# Interface edits in a minibinder against YxjI

The target is YxjI from Eubacteriales.

Target sequence: MKLYIKQKVFSFTDRFIVKDEKEEDKYFVEGEMFSMGHKLHIYDKSHKEVGYIRQKLFTFMPKFEIIINGMVIGDLIKKFTFINQNYYLDGTDLRLTGDFWAHDYTLYQGEYAVMTVSKEWFTWGDSYVLNISDQADEILCLAIVLAIDCEMCTANNRGN

Starting binder sequence: PSLEEQIKILKKMKAGVEGGLALAQAIYRLYQEDPSVIPDEEVYKDLVDSIKDAKKDIKQVTALIKKLEKELKKEKKKKKKN

All structures and binding effects described here are computed, and none is measured.

## Trial 1: tyrosine in place of Asp46

In the starting binder, the first parent, Asp46 forms a salt bridge with target Arg54, hydrogen-bonds to the Leu57 backbone and lies against Lys56, Leu57 and Phe58. The predicted binding call for tyrosine is a large loss, and the parent stays. The variant cannot be placed reliably on the target. A bulky, neutral ring probably cannot replace the short carboxylate's polar contacts.

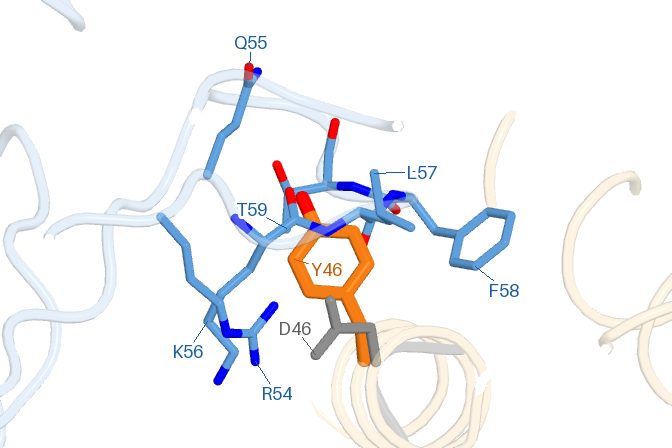
Tyrosine (orange) in place of Asp46 (gray), overlaid on the parent's pose beside target Arg54 to Thr59 (blue). Throughout, dashed lines are the polar contacts of just the one model drawn; a bond that most other predictions lack is treated as absent in the text.

## Trial 2: valine in place of Ile9, leucine in place of Val43, alanine in place of Ser50

Binder Ile9 touches target Phe82, Val43 meets target Met36, Leu57 and Phe58, and Ser50 also meets Phe58. With these edits, modelled association is disfavored relative to the parent, which is kept. All these contacts persist and Val9 adds target Phe80, so the contacts do not explain the loss.

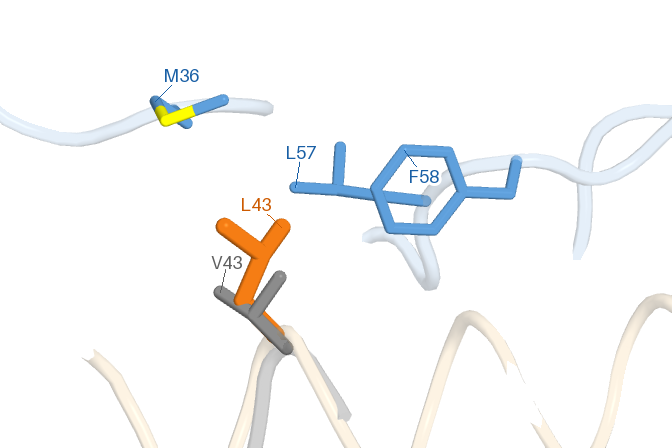
Leucine in place of Val43, with target Met36, Leu57 and Phe58.

## Trial 3: threonine in place of Ile9, glutamine in place of Leu10, leucine in place of Val17

Binder Ile9 touches target Phe82, Leu10 touches target Phe80 and Phe82, and Val17 meets target Phe60. In short, predicted binding is about unchanged, and the parent stays. Thr9 and Gln10 only graze Phe82, binder Met13 leaves Phe80, and Leu17 keeps Phe60. The lost packing may matter little, or the larger leucine may offset it.

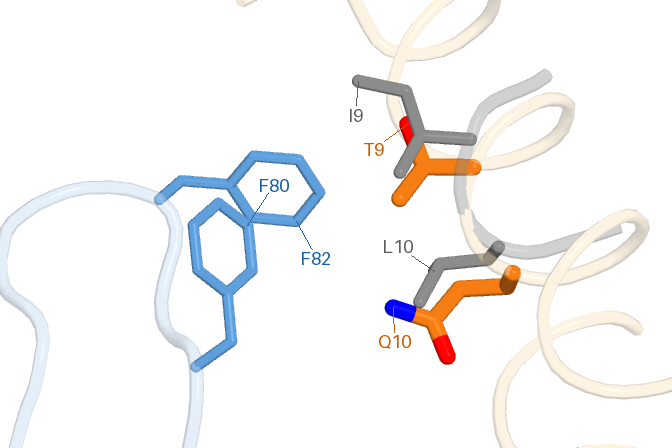
Glutamine in place of Leu10 and threonine in place of Ile9, with target Phe80 and Phe82.

## Trial 4: asparagine in place of Gly20

Gly20, in the binder's first helix, has no lasting target contact. With asparagine, the modelled complex seems more tightly bound, and this variant becomes the parent. Asn20 hydrogen-bonds to the backbone of target Phe58 and rests against Phe60. Its amide plausibly satisfies a polar backbone group in this largely hydrophobic loop, and replacing glycine may also steady the helix.

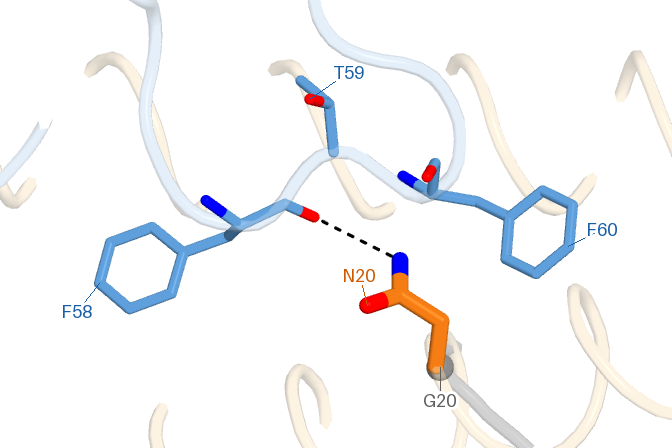
Asparagine in place of Gly20, with target Phe58, Thr59 and Phe60.

## Trial 5: lysine in place of Gln6, alanine in place of Leu10 and Ser50

Binder Gln6 touches target Phe82, Leu10 touches target Phe80 and Phe82, and Ser50 meets target Phe58. The computed binding call is a gain, and all three edits pass into the parent. Lys6 and Ala10 touch Phe82, and Ala50 keeps Phe58. Binder Pro1 gains target Ile83, while Met13 gains target Phe60 and Met61. Alanine favors helices and may allow a closer fit, but no edit can be credited alone.

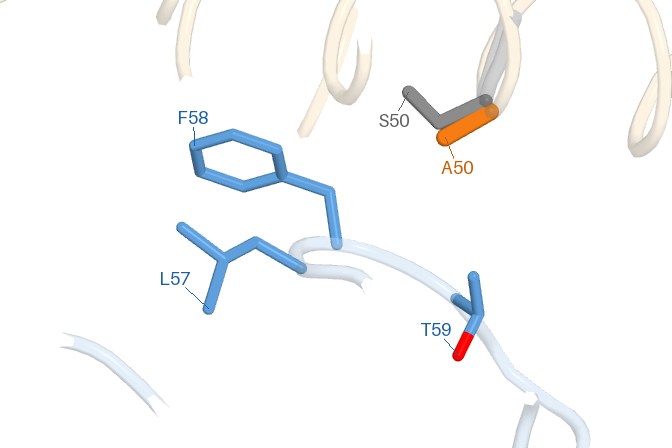
Alanine in place of Ser50, with target Leu57, Phe58 and Thr59.

## Trial 6: alanine in place of Leu47

Leu47, in the binder's second helix, lies against target Phe58. For the binder carrying alanine, predicted association is disfavored, and the parent stays. Ala47 still touches Phe58, now joined by binder Asn20, Leu23 and Ala24, but Asn20 loses its hydrogen bond and Val43 leaves target Met36. The ring may shift into the vacated space, disturbing nearby contacts.

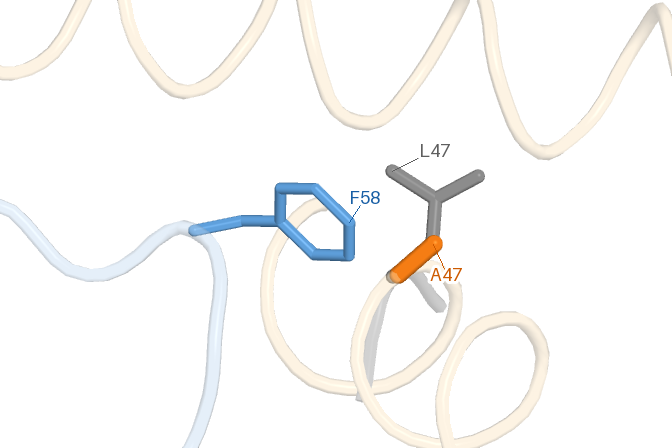
Alanine in place of Leu47, with target Phe58.

## Trial 7: threonine in place of Asp49

Binder Asp49 only brushes target Lys56. The prediction, in brief, is likely no change in binding, and the parent is retained. Thr49 has no persistent target partner, and binder Val43 loses target Met36. The charge at position 49 appears dispensable.

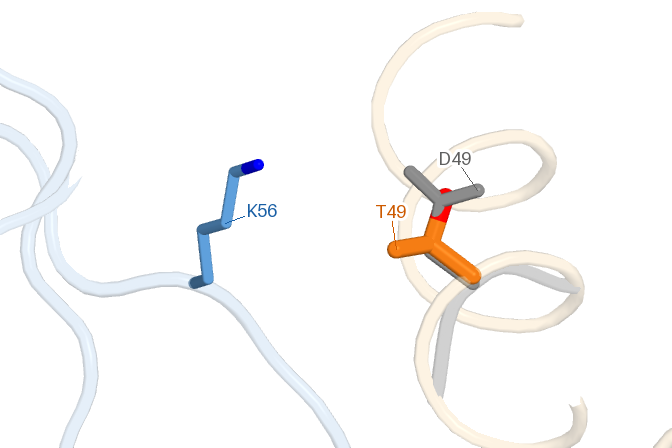
Threonine in place of Asp49, with target Lys56.

## Trial 8: glutamine in place of Lys6, glycine in place of Asn20, serine in place of Ala50

Binder Lys6 touches target Phe82, Asn20 engages target Phe60 and the Phe58 backbone, and Ala50 meets Phe58. With these reversions, the modelled complex seems far more loosely bound, and the parent stays. Gln6 and Ser50 keep their partners, but Gly20 has none. Binder Pro1, Met13 and Ile27 lose target Ile83, Met61 and Phe58, respectively. The result fits a useful role for Asn20 without isolating it.

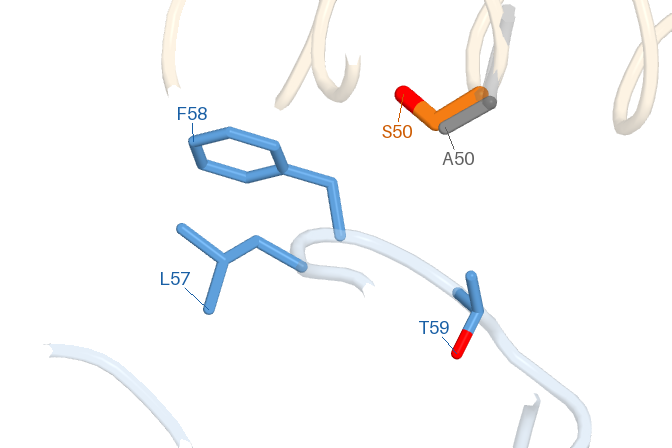
Serine in place of Ala50, with target Leu57, Phe58 and Thr59.

## Trial 9: isoleucine in place of Pro1, asparagine in place of Glu42, histidine in place of Leu47

Binder Pro1 touches target Ile83, Glu42 forms salt bridges with target Lys39 and Arg54, and Leu47 meets target Phe58. The predicted binding call is a large loss, so the edits are dropped. Ile1 grazes target Phe82 and Ile83, Asn42 touches Arg54 without either bridge, and His47 keeps Phe58. Lost charge pairing and added polarity beside Phe58 may outweigh a bridge gained between binder Asp49 and target Lys56.

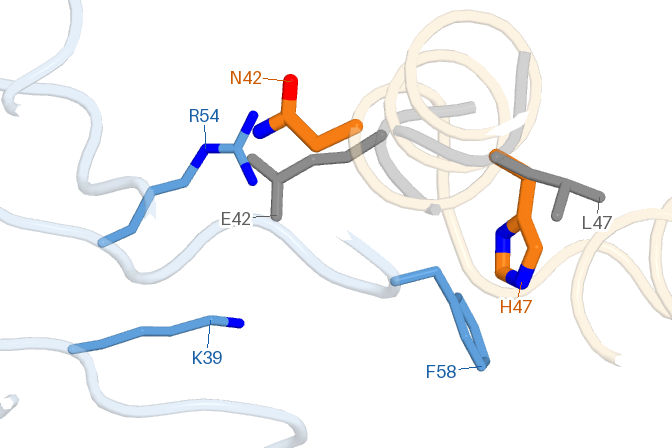
Asparagine in place of Glu42 and histidine in place of Leu47, with target Lys39, Arg54 and Phe58.

## Trial 10: isoleucine in place of Val43, glutamate in place of Asp46, asparagine in place of Asp49

Binder Val43 touches target Met36, Leu57 and Phe58, Asp46 engages target Arg54 and Lys56 to Phe58, and Asp49 brushes Lys56. Computed association for this variant is strongly disfavored, and the parent stays. Ile43 keeps its partners, while Asn49 has none. Glu46 retains the salt bridge and hydrogen bond but loses the packing, and binder Glu42 loses both bridges. The longer acid may fit poorly, although the edits are not separated here.

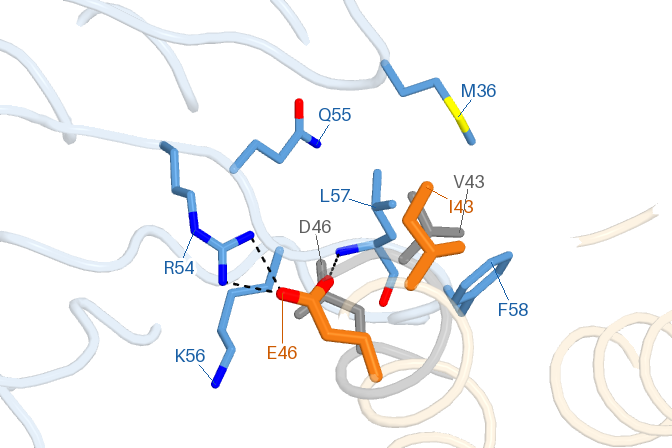
Glutamate in place of Asp46 and isoleucine in place of Val43, with target Met36 and Arg54 to Phe58.

## Trial 11: tyrosine in place of Ala10, threonine in place of Asn20, valine in place of Glu42

Binder Ala10 touches target Phe82, Asn20 bonds to the target's Phe58 backbone, and Glu42 pairs with target Lys39 and Arg54. In short, worse binding is expected, and the parent is kept. Tyr10 meets target Phe80 and hydrogen-bonds to the Thr81 backbone. Thr20 touches target Thr59 and Phe60 without the hydrogen bond, and Val42 scarcely reaches Arg54. The new contacts apparently fail to repay the polar ones lost.

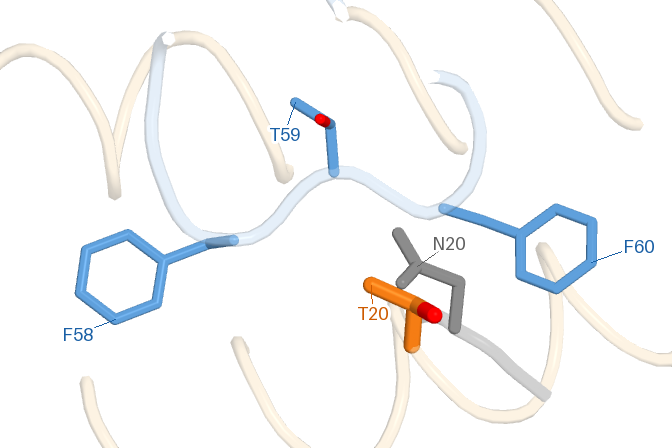
Threonine in place of Asn20, with target Phe58, Thr59 and Phe60.

## Trial 12: phenylalanine in place of Lys6

Binder Lys6 lies against target Phe82. With phenylalanine, the predicted complex seems more loosely bound, and the parent stays. Phe6 keeps that contact, but binder Pro1, Ala10 and Met13 lose target Ile83, Phe82 and Phe60, respectively. The rigid ring may hold the first helix away from the target.

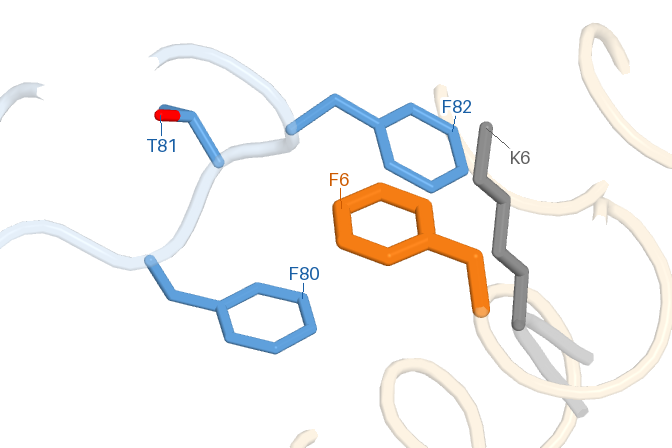
Phenylalanine in place of Lys6, with target Phe80, Thr81 and Phe82.

## Trial 13: arginine in place of Met13 and Ala50, alanine in place of Leu47

Binder Met13 sits among target Phe60, Met61 and Phe80, while Leu47 and Ala50 touch target Phe58. The computed binding call is a large loss, and the edits are discarded. No dependable binding arrangement emerges. Long, charged side chains probably suit these hydrophobic surfaces poorly, compounding the cost seen with Ala47 alone.

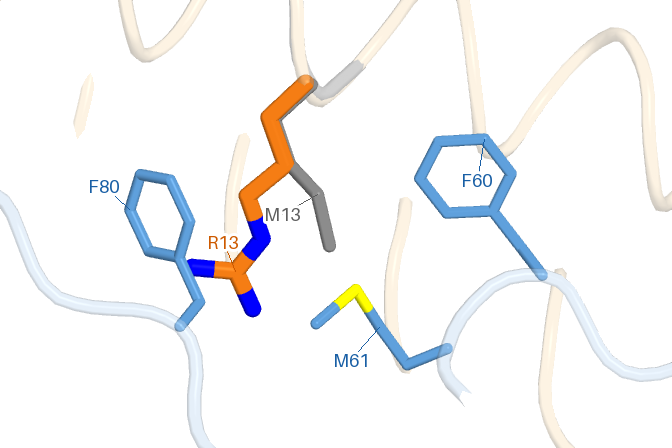
Arginine in place of Met13, overlaid on the parent's pose beside target Phe60, Met61 and Phe80.

## Trial 14: glutamate in place of Asp46

Binder Asp46 pairs with target Arg54, bonds to the Leu57 backbone and nestles against Lys56 to Phe58. With glutamate alone, predicted association is strongly disfavored, and the parent stays. Glu46 keeps both polar contacts but loses the packing, and binder Glu42 loses its bridge to target Lys39. Since the charge is unchanged, the extra methylene is the likely cause, and it could also account for trial 10.

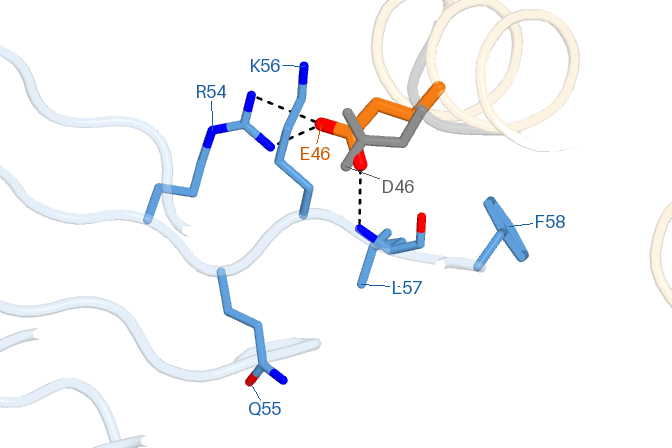
Glutamate in place of Asp46, with target Arg54 to Phe58.

## Trial 15: methionine in place of Leu64

Leu64, in the binder's second helix, touches target Phe82. Briefly, predicted binding is about the same, and the parent stays. Met64 reaches both target Phe80 and Phe82, suggesting that either hydrophobic side chain suffices and extra reach adds little.

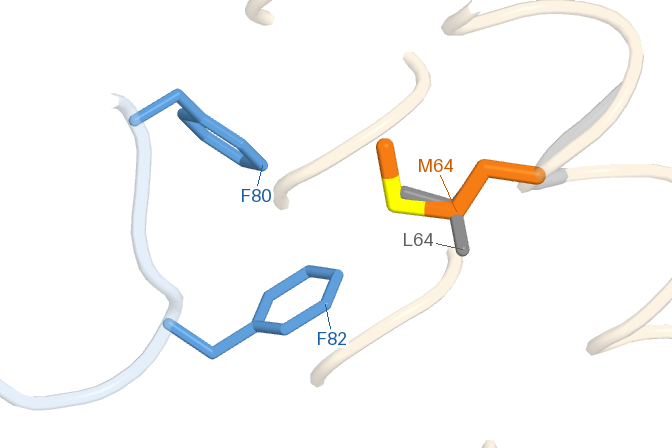
Methionine in place of Leu64, with target Phe80 and Phe82.

## Trial 16: leucine in place of Ala10 and Glu42, phenylalanine in place of Leu47

Binder Ala10 touches target Phe82, Glu42 bridges to target Lys39 and Arg54, and Leu47 meets target Phe58. With these edits, the modelled complex seems far more loosely bound, and the parent is kept. Leu10 adds target Phe80, Leu42 touches Arg54 without either bridge, and Phe47 keeps Phe58. Binder Asn20 loses its hydrogen bond, while Pro1 and Met13 lose target Ile83 and Met61, respectively. Lost charge and added bulk may both contribute.

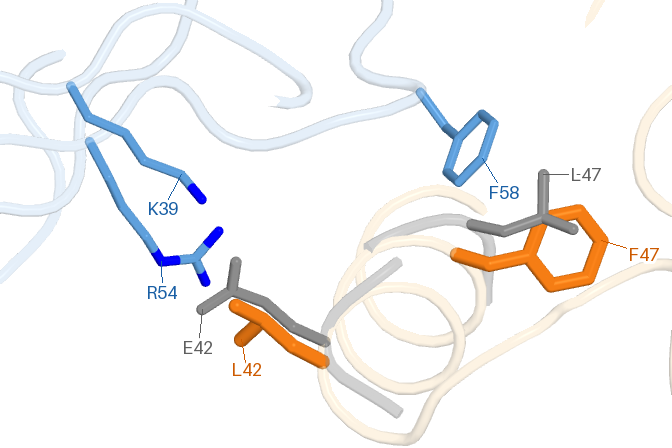
Leucine in place of Glu42 and phenylalanine in place of Leu47, with target Lys39, Arg54 and Phe58.

## The resulting design

The best design carries lysine in place of Gln6, asparagine in place of Gly20, and alanine in place of Leu10 and Ser50. It is predicted to bind far better than the starting binder, with a confidently modelled interface.

Final sequence: PSLEEKIKIAKKMKAGVEGNLALAQAIYRLYQEDPSVIPDEEVYKDLVDAIKDAKKDIKQVTALIKKLEKELKKEKKKKKKN

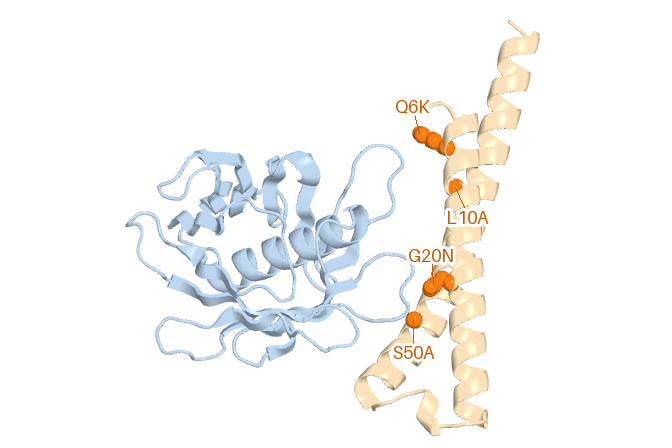
The final complex, with the target pale blue, the binder pale orange and the changed side chains as orange spheres.

## What YxjI wants from a binder

The predictions favor acids facing the target's basic strand residues: specifically aspartate at binder position 46, against Arg54, and probably glutamate at 42, against Lys39 and Arg54, although Glu42 is only ever edited in combination. They also favor asparagine at 20, bonded to the target's Phe58 backbone.

The remaining modelled interface is largely hydrophobic. Binder Val43, Leu47 and Ala50 surround target Phe58, and binder Met13 spans target Phe60, Met61 and Phe80. Near target Phe82, lysine is favored over phenylalanine at binder position 6, while position 64 accepts leucine or methionine. Position 49 needs no charge.

The predictions argue against enlarging Asp46 or trimming Leu47 to alanine. Less directly, they also disfavor neutralizing Glu42, giving up the Asn20 hydrogen bond, and placing arginine against the target's aromatic loops.